# Substitution by substitution: a minibinder for an HNH endonuclease motif protein

The target is an HNH endonuclease signature motif containing protein from Enterobacterales, or possibly one domain of it.

Target sequence: MTLWKQTQYVNYEVSSNGEVRNTKTGNYLTQSYSKSNGYYKVTLTVYEDGKSKSYPIETHRLVAETFLSKPQTNKRLVVDNINSDKRDNNISNLQWITYSENSCKAVRKKQNEPRLTPVQKDEVKALYTGGMSCINITLFMNEKYNRSTHRQTYTKVAKDN

Starting minibinder, 73 residues: SSELYRLVREARISLREAGASEDLINDVVNTLRRIVRKGISPRSFRLIIPLVERYKFSDDDLRLFTRIFLRNL

In silico complex, binder last:
């Protein structure tokens, strides 16, 4: 059963599944994908004193701020996608965690990352020979193989004999 | 030109053999045509064709590669 709640932004509701709608028009908002951090975003337009103001906000943050109770703490809080899928903004997949807890989660994932295989190293060299920059090789290889490897590693492989 | 036509034909054949969907093949071909229209050499993009089979590019991998190329035009 999908729940809808009014956000802090006038005329906008968010669903328990991460959908966003304008309550005056009934229209669902198109969500854009941020290439820099991998989160979906919406832009909310609010009219104040006869002026319009646009609020770009990450969808997972809007959902969490609307549906979830924040822990009472002085520590900095961030919203975490529990299964690490940044596209899954269901309330069951979102939680408030401290910044330090989020950093520990990322470190634990990286510690378990295997070394590049000989085939993957050869792929890096082939992409580089084909004219792809090391920045773009990093984006491609990390997405394809679900990795968090630093550009310096790919640069060394691309330029190695 | 005849170079572009030949490259498009080779790309369609190779991607079809690798199991790419027709929609994905059309996206790749359209990207290649766009590169050539901008006066940029298609040489780097042509090199992807043999890599798809050798390194097991999925449809998502090929779409990612294509978007990266477009971003750097």

The site is a mostly helical stretch of the target, from about V119 to K144. It offers hydrophobic side chains at L127, M132 and F140, along with charged ones at D122, E123, E143 and K144. The binder meets it mainly with helices 3 and 4.

All structures and binding effects described here are computed, and none has been measured. Each mutant is made from the best design so far and compared with it.

## Y55N/K56E

Predicted binding is weaker with Y55N/K56E. Binder Y55, on helix 3, lies against target V119, D122 and E123, hydrogen bonds to D122, and reaches K144 through its backbone. K56, in the adjoining loop, only grazes target K144. The mutant cannot be placed reliably on the target. Losing the tyrosine ring is the likelier cause, but the substitutions are not tested separately.

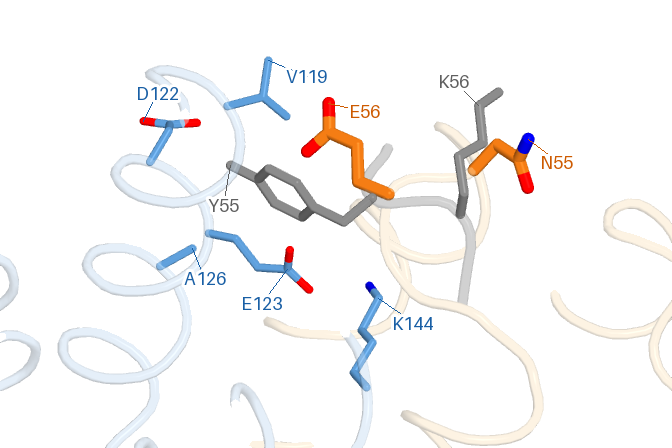
Y55N/K56E, with old side chains in gray, new ones in orange, and target V119, D122, E123, A126 and K144 in blue. In every panel, a dashed line is a polar contact in that particular model; the text goes by what most predictions agree on, which may be fewer bonds.

## R54K

R54K lowers predicted affinity. The helix 3 arginine forms a salt bridge with target D122, while the lysine version has no dependable binding mode. The positive charge is preserved, so arginine's reach and broader hydrogen bonding group may be what matters.

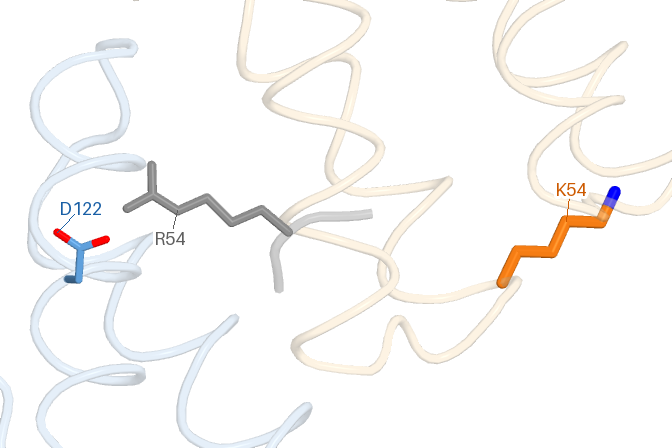
R54K beside target D122.

## I68S

I68S is expected to hurt binding. On helix 4, the isoleucine nestles against target M132, N136 and F140. With serine, the binder's placement becomes uncertain, probably because a small polar side chain cannot cover this largely greasy patch.

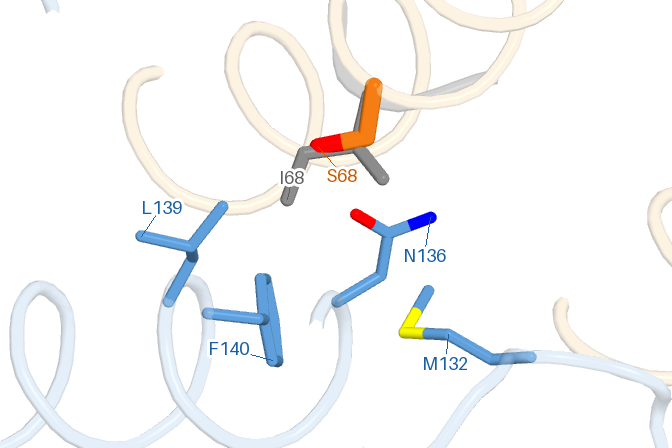
I68S with target M132, N136, L139 and F140.

## L73Q

Predicted affinity rises with L73Q, and this mutant becomes the best design so far. Neither leucine nor glutamine at the binder's C terminus keeps a contact with the target. Nearby, though, binder R67 gains a hydrogen bond to target Y40, and binder R71 gains one to the backbone of target Y33. A polar final residue may let the end of helix 4 settle differently.

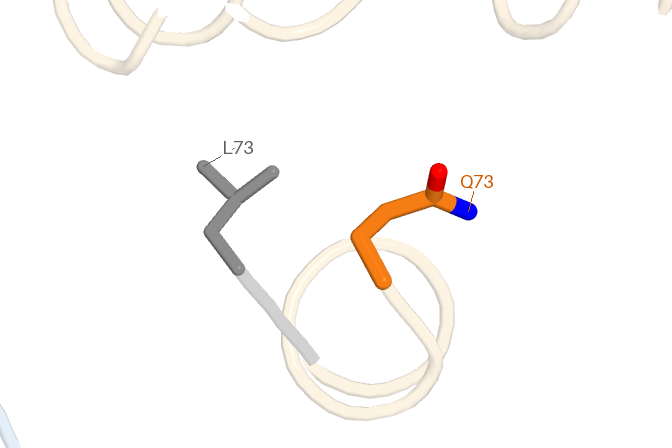
L73Q, with no target residue close enough to draw.

## D59E

D59E leaves predicted binding about the same and is not kept. Neither acid at this helix 4 position engages the target steadily. The new hydrogen bonds from binder R67 and R71 disappear, which suggests that they contribute little by themselves.

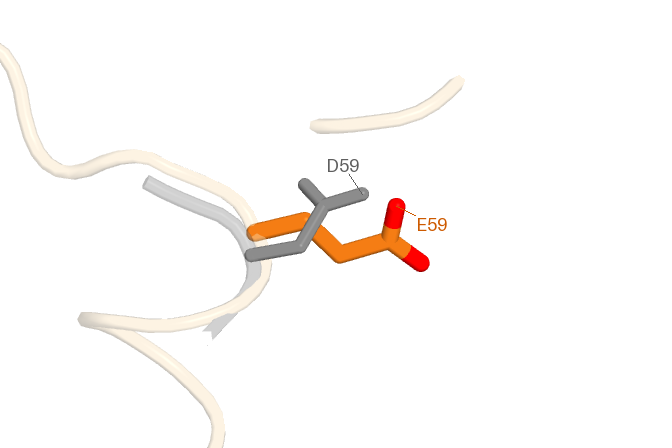
D59E, with no target residue in drawing range.

## R71N

With R71N, predicted binding is weaker. Binder R71, late in helix 4, rests against target Y33 and hydrogen bonds to its backbone, whereas the mutant finds no convincing position. The shorter asparagine may fall short of Y33. Since D59E loses the same hydrogen bond at no clear cost, that bond alone is an unlikely explanation.

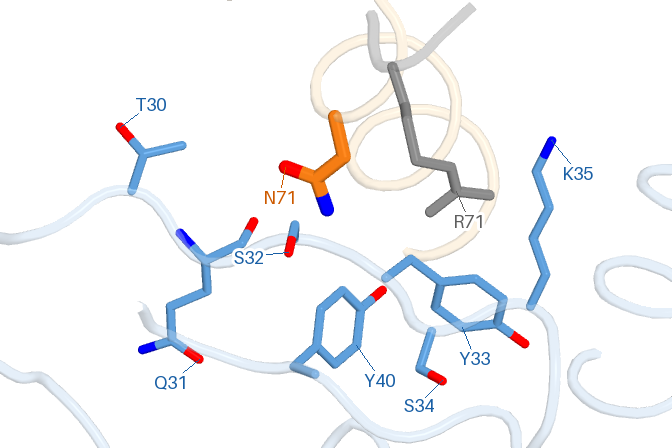
R71N with target T30 through K35 and Y40.

## Y55V/F65D

Predicted affinity falls sharply with Y55V/F65D. Binder Y55 now lies along target V119, D122, E123 and A126, while F65, on helix 4, sits against target L127, M132 and F140. No reliable complex emerges for the mutant. Valine lacks tyrosine's ring and hydroxyl, and aspartate would bring a charge onto a hydrophobic surface, so either could be responsible.

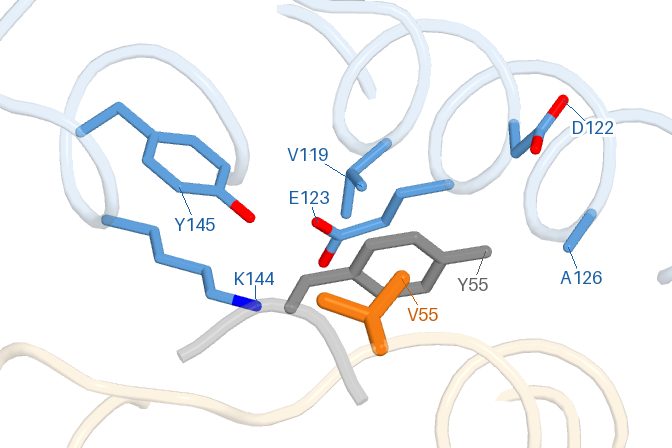
Y55V with target V119, D122, E123, A126, K144 and Y145.

## L64W/F65W

L64W/F65W makes predicted binding much weaker. Binder L64 touches target Y33, F140 and E143, and its helix 4 neighbor F65 also leans on F140. The double tryptophan has no well-defined fit. Both positions remain hydrophobic, so excess bulk at one or both is a reasonable inference.

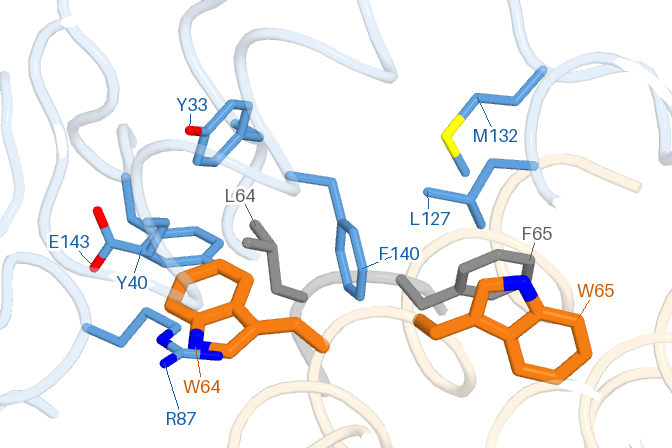
L64W/F65W with target Y33, Y40, R87, L127, M132, F140 and E143.

## L51A/Y55L

L51A/Y55L is expected to hurt binding badly. Binder L51, on helix 3, only brushes target A126 and L127, while Y55 makes extensive nonpolar and polar contacts. Both side chains shrink, and the mutant's position is left unresolved. Helix 3 probably loses too much contact surface, though the share due to each substitution is unknown.

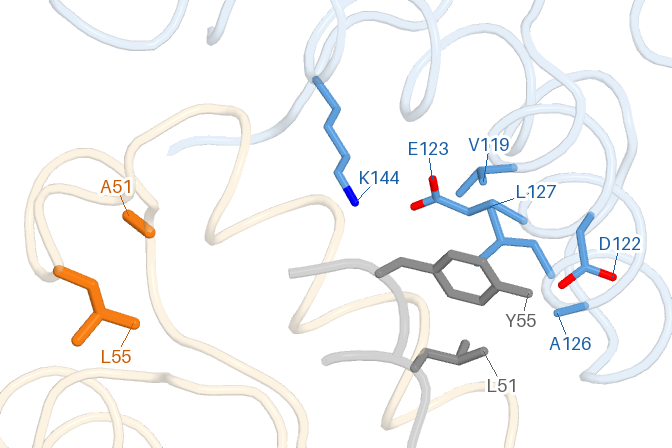
L51A/Y55L with target V119, D122, E123, A126, L127 and K144.

## D61L

Predicted affinity falls steeply with D61L. This helix 4 aspartate forms a salt bridge with target R87 and lies against F140 and K144. The leucine mutant cannot be placed with confidence. Leucine might seem a good partner for F140, but the neighboring positive charges apparently favor an acid.

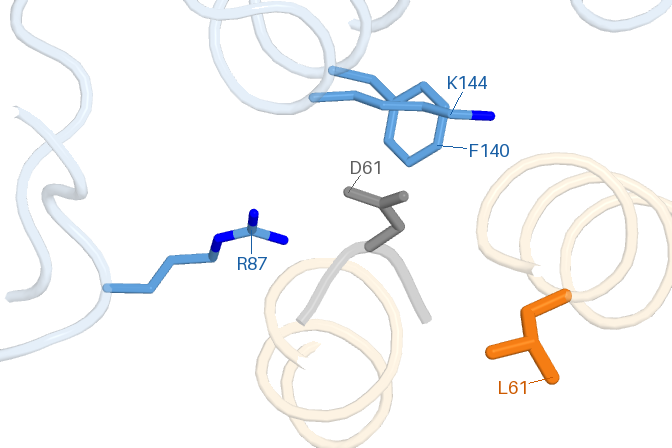
D61L with target R87, F140 and K144.

## A20V/I25V

Predicted binding is much stronger with A20V/I25V, and both substitutions join L73Q in the best design so far. Position 20 is in a loop and position 25 in helix 2, and neither has a lasting target contact before or after.

The interface changes elsewhere. Binder L51 now presses on target L127, and binder I68 gains contact with target L139 and a backbone hydrogen bond to N136. The hydrogen bonds from binder R67 and R71 to target Y40 and Y33 are lost. One or both valines may adjust the binder's own packing so that helices 3 and 4 sit better on the hydrophobic patch.

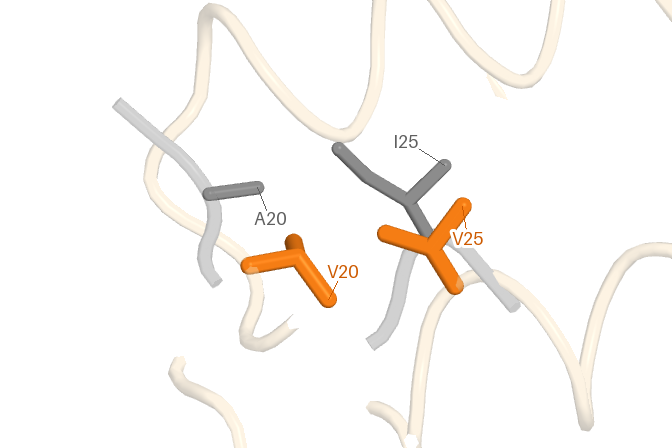
A20V/I25V, with no target residue near enough to show.

## T31S

T31S weakens predicted binding. Neither threonine nor serine at this helix 2 position holds a target contact, yet binder I68 loses touch with target L139. Removing a methyl group may subtly alter how the helices sit together, although the contacts do not show how.

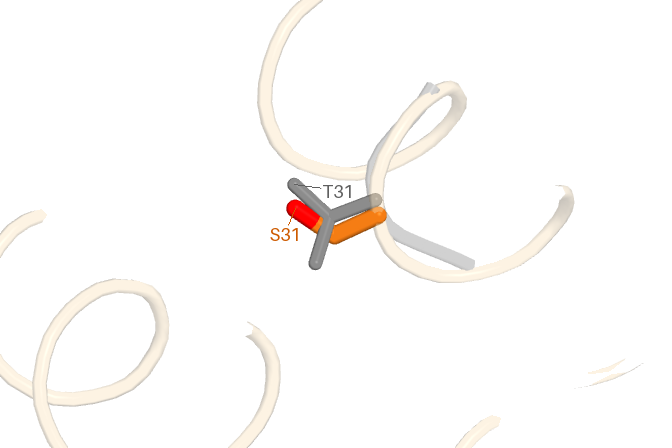
T31S, with no target residue close enough to draw.

## Y55N/I68Q

Y55N/I68Q brings a large fall in predicted affinity. Binder Y55 covers target V119, D122, E123 and A126, and binder I68 covers N136, L139 and F140. With polar amides at both positions, there is no trustworthy arrangement of the complex. Lost nonpolar contact would fit the earlier results at these positions, though this mutant cannot apportion the damage.

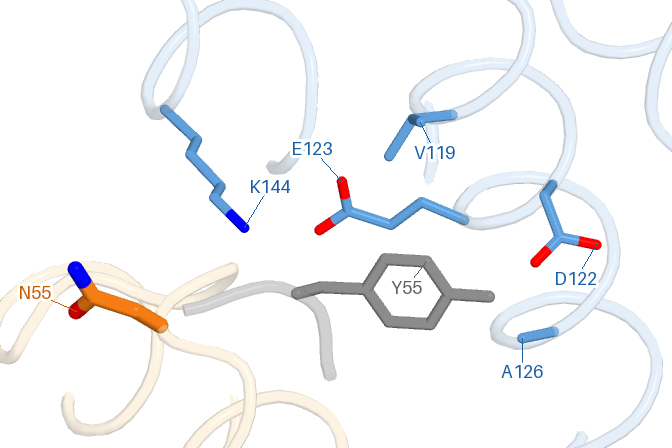
Y55N with target V119, D122, E123, A126 and K144.

## P50A

Predicted affinity is essentially unchanged by P50A, so the proline stays. Neither residue has a stable target contact. Alanine usually suits a helix better than proline, but that brings no evident benefit here in helix 3.

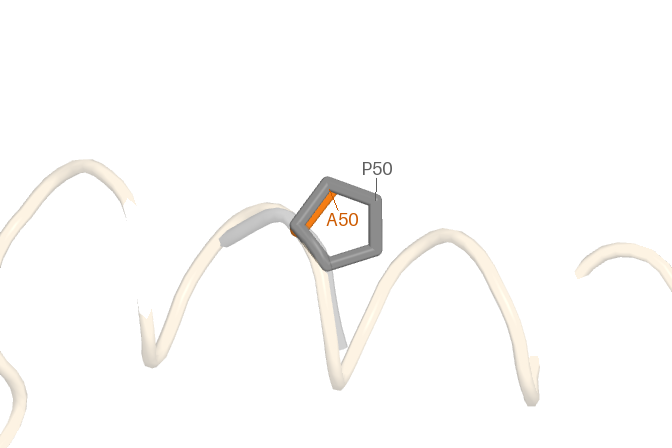
P50A, with no target residue in drawing range.

## F57N

F57N is expected to help binding, and it is carried forward. The loop phenylalanine lies against target F140, whereas asparagine makes no persistent contact, and the binder shifts on the target. Binder L51 gains contact with target G130, binder R54 meets target E123, and binder Y55 hydrogen bonds to E123 while leaving V119, D122 and A126. Giving up the bulky ring may allow a better overall fit.

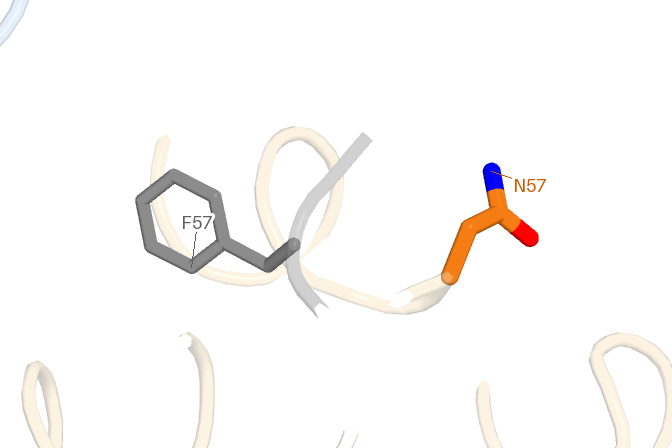
F57N, with no target residue near enough to show.

## I48Q

Predicted binding is far weaker with I48Q. Both residues at this helix 3 position only skim target G130, so the contacts do not explain the loss. The isoleucine may support the binder's own fold in a way that polar glutamine cannot.

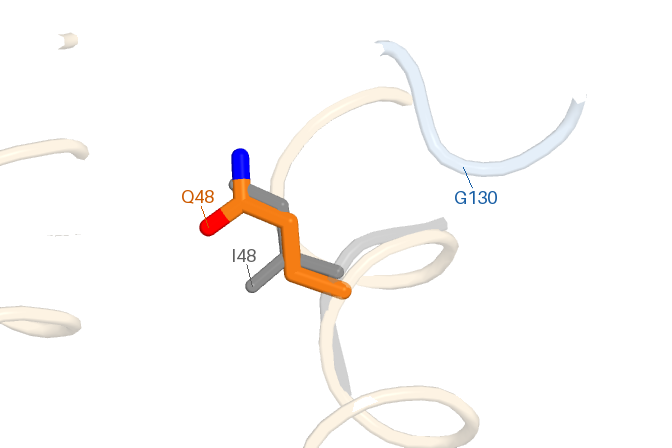
I48Q beside target G130.

## R71V

R71V makes little difference to predicted affinity and is not adopted. In the best design so far, binder R71 has no steady target contact, and valine gains none. That may explain the contrast with R71N, which replaces the arginine while it still touches target Y33.

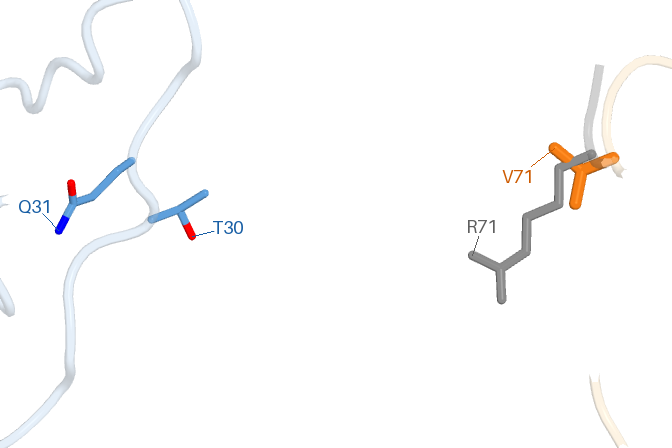
R71V with target T30 and Q31.

## R71M

With R71M, predicted binding stays about level, and the arginine is retained. Methionine also forms no lasting target contact, which suggests that this position no longer needs a positive charge.

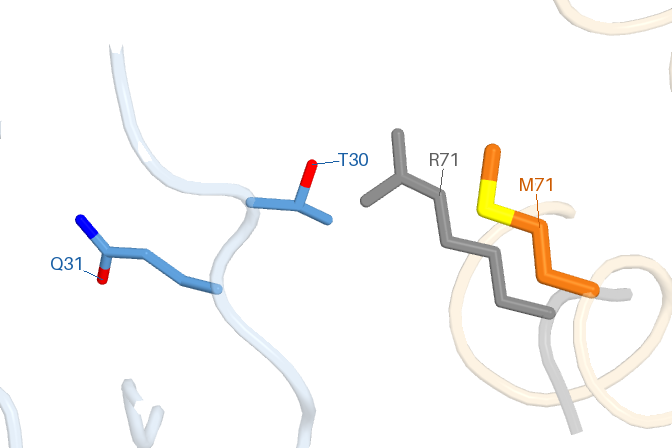
R71M with target T30 and Q31.

## A20V/I25V/F57N/L73Q

The best design overall carries A20V/I25V/F57N/L73Q. Its predicted binding is much stronger than that of the starting design, and its interface is modelled with confidence.

Final sequence: SSELYRLVREARISLREAGVSEDLVNDVVNTLRRIVRKGISPRSFRLIIPLVERYKNSDDDLRLFTRIFLRNQ

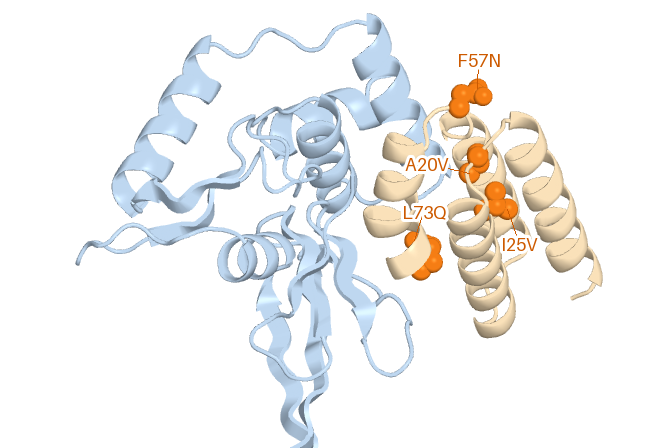
The whole final complex, with the target in pale blue, the binder in pale orange, and side chains that differ from the start as orange spheres.

## What this target wants from a binder

The predictions favor a hydrophobic face that covers target L127, M132, L139 and F140. In the final design, binder L51, Y55, L64, F65, I68 and F69 supply it. Tyrosine appears to suit position 55, where it both covers nonpolar surface and hydrogen bonds to target E123, although it is only ever replaced alongside another residue. At position 68, the branched hydrophobic isoleucine is favored over a polar side chain.

Around that face, the predictions favor an acid at binder position 61, which ends up paired with target K144, and arginine over lysine at position 54, at least in the starting design. Binder R67 adds a salt bridge to target E143, though its value is untested.

Away from direct contact, the models prefer the V20/V25 pair, asparagine at 57 and glutamine at 73, with T31 and I48 left in place. None of the retained substitutions touches the target steadily, so they probably act by positioning the residues that do. Positions 50 and 59 tolerate the substitutions tried, as does 71 once it has left the interface.

The changes to avoid, by these predictions, are putting polar or charged residues on the hydrophobic face, shrinking L51 and Y55 together, placing tryptophans at both 64 and 65, and trading the acid at 61 for leucine.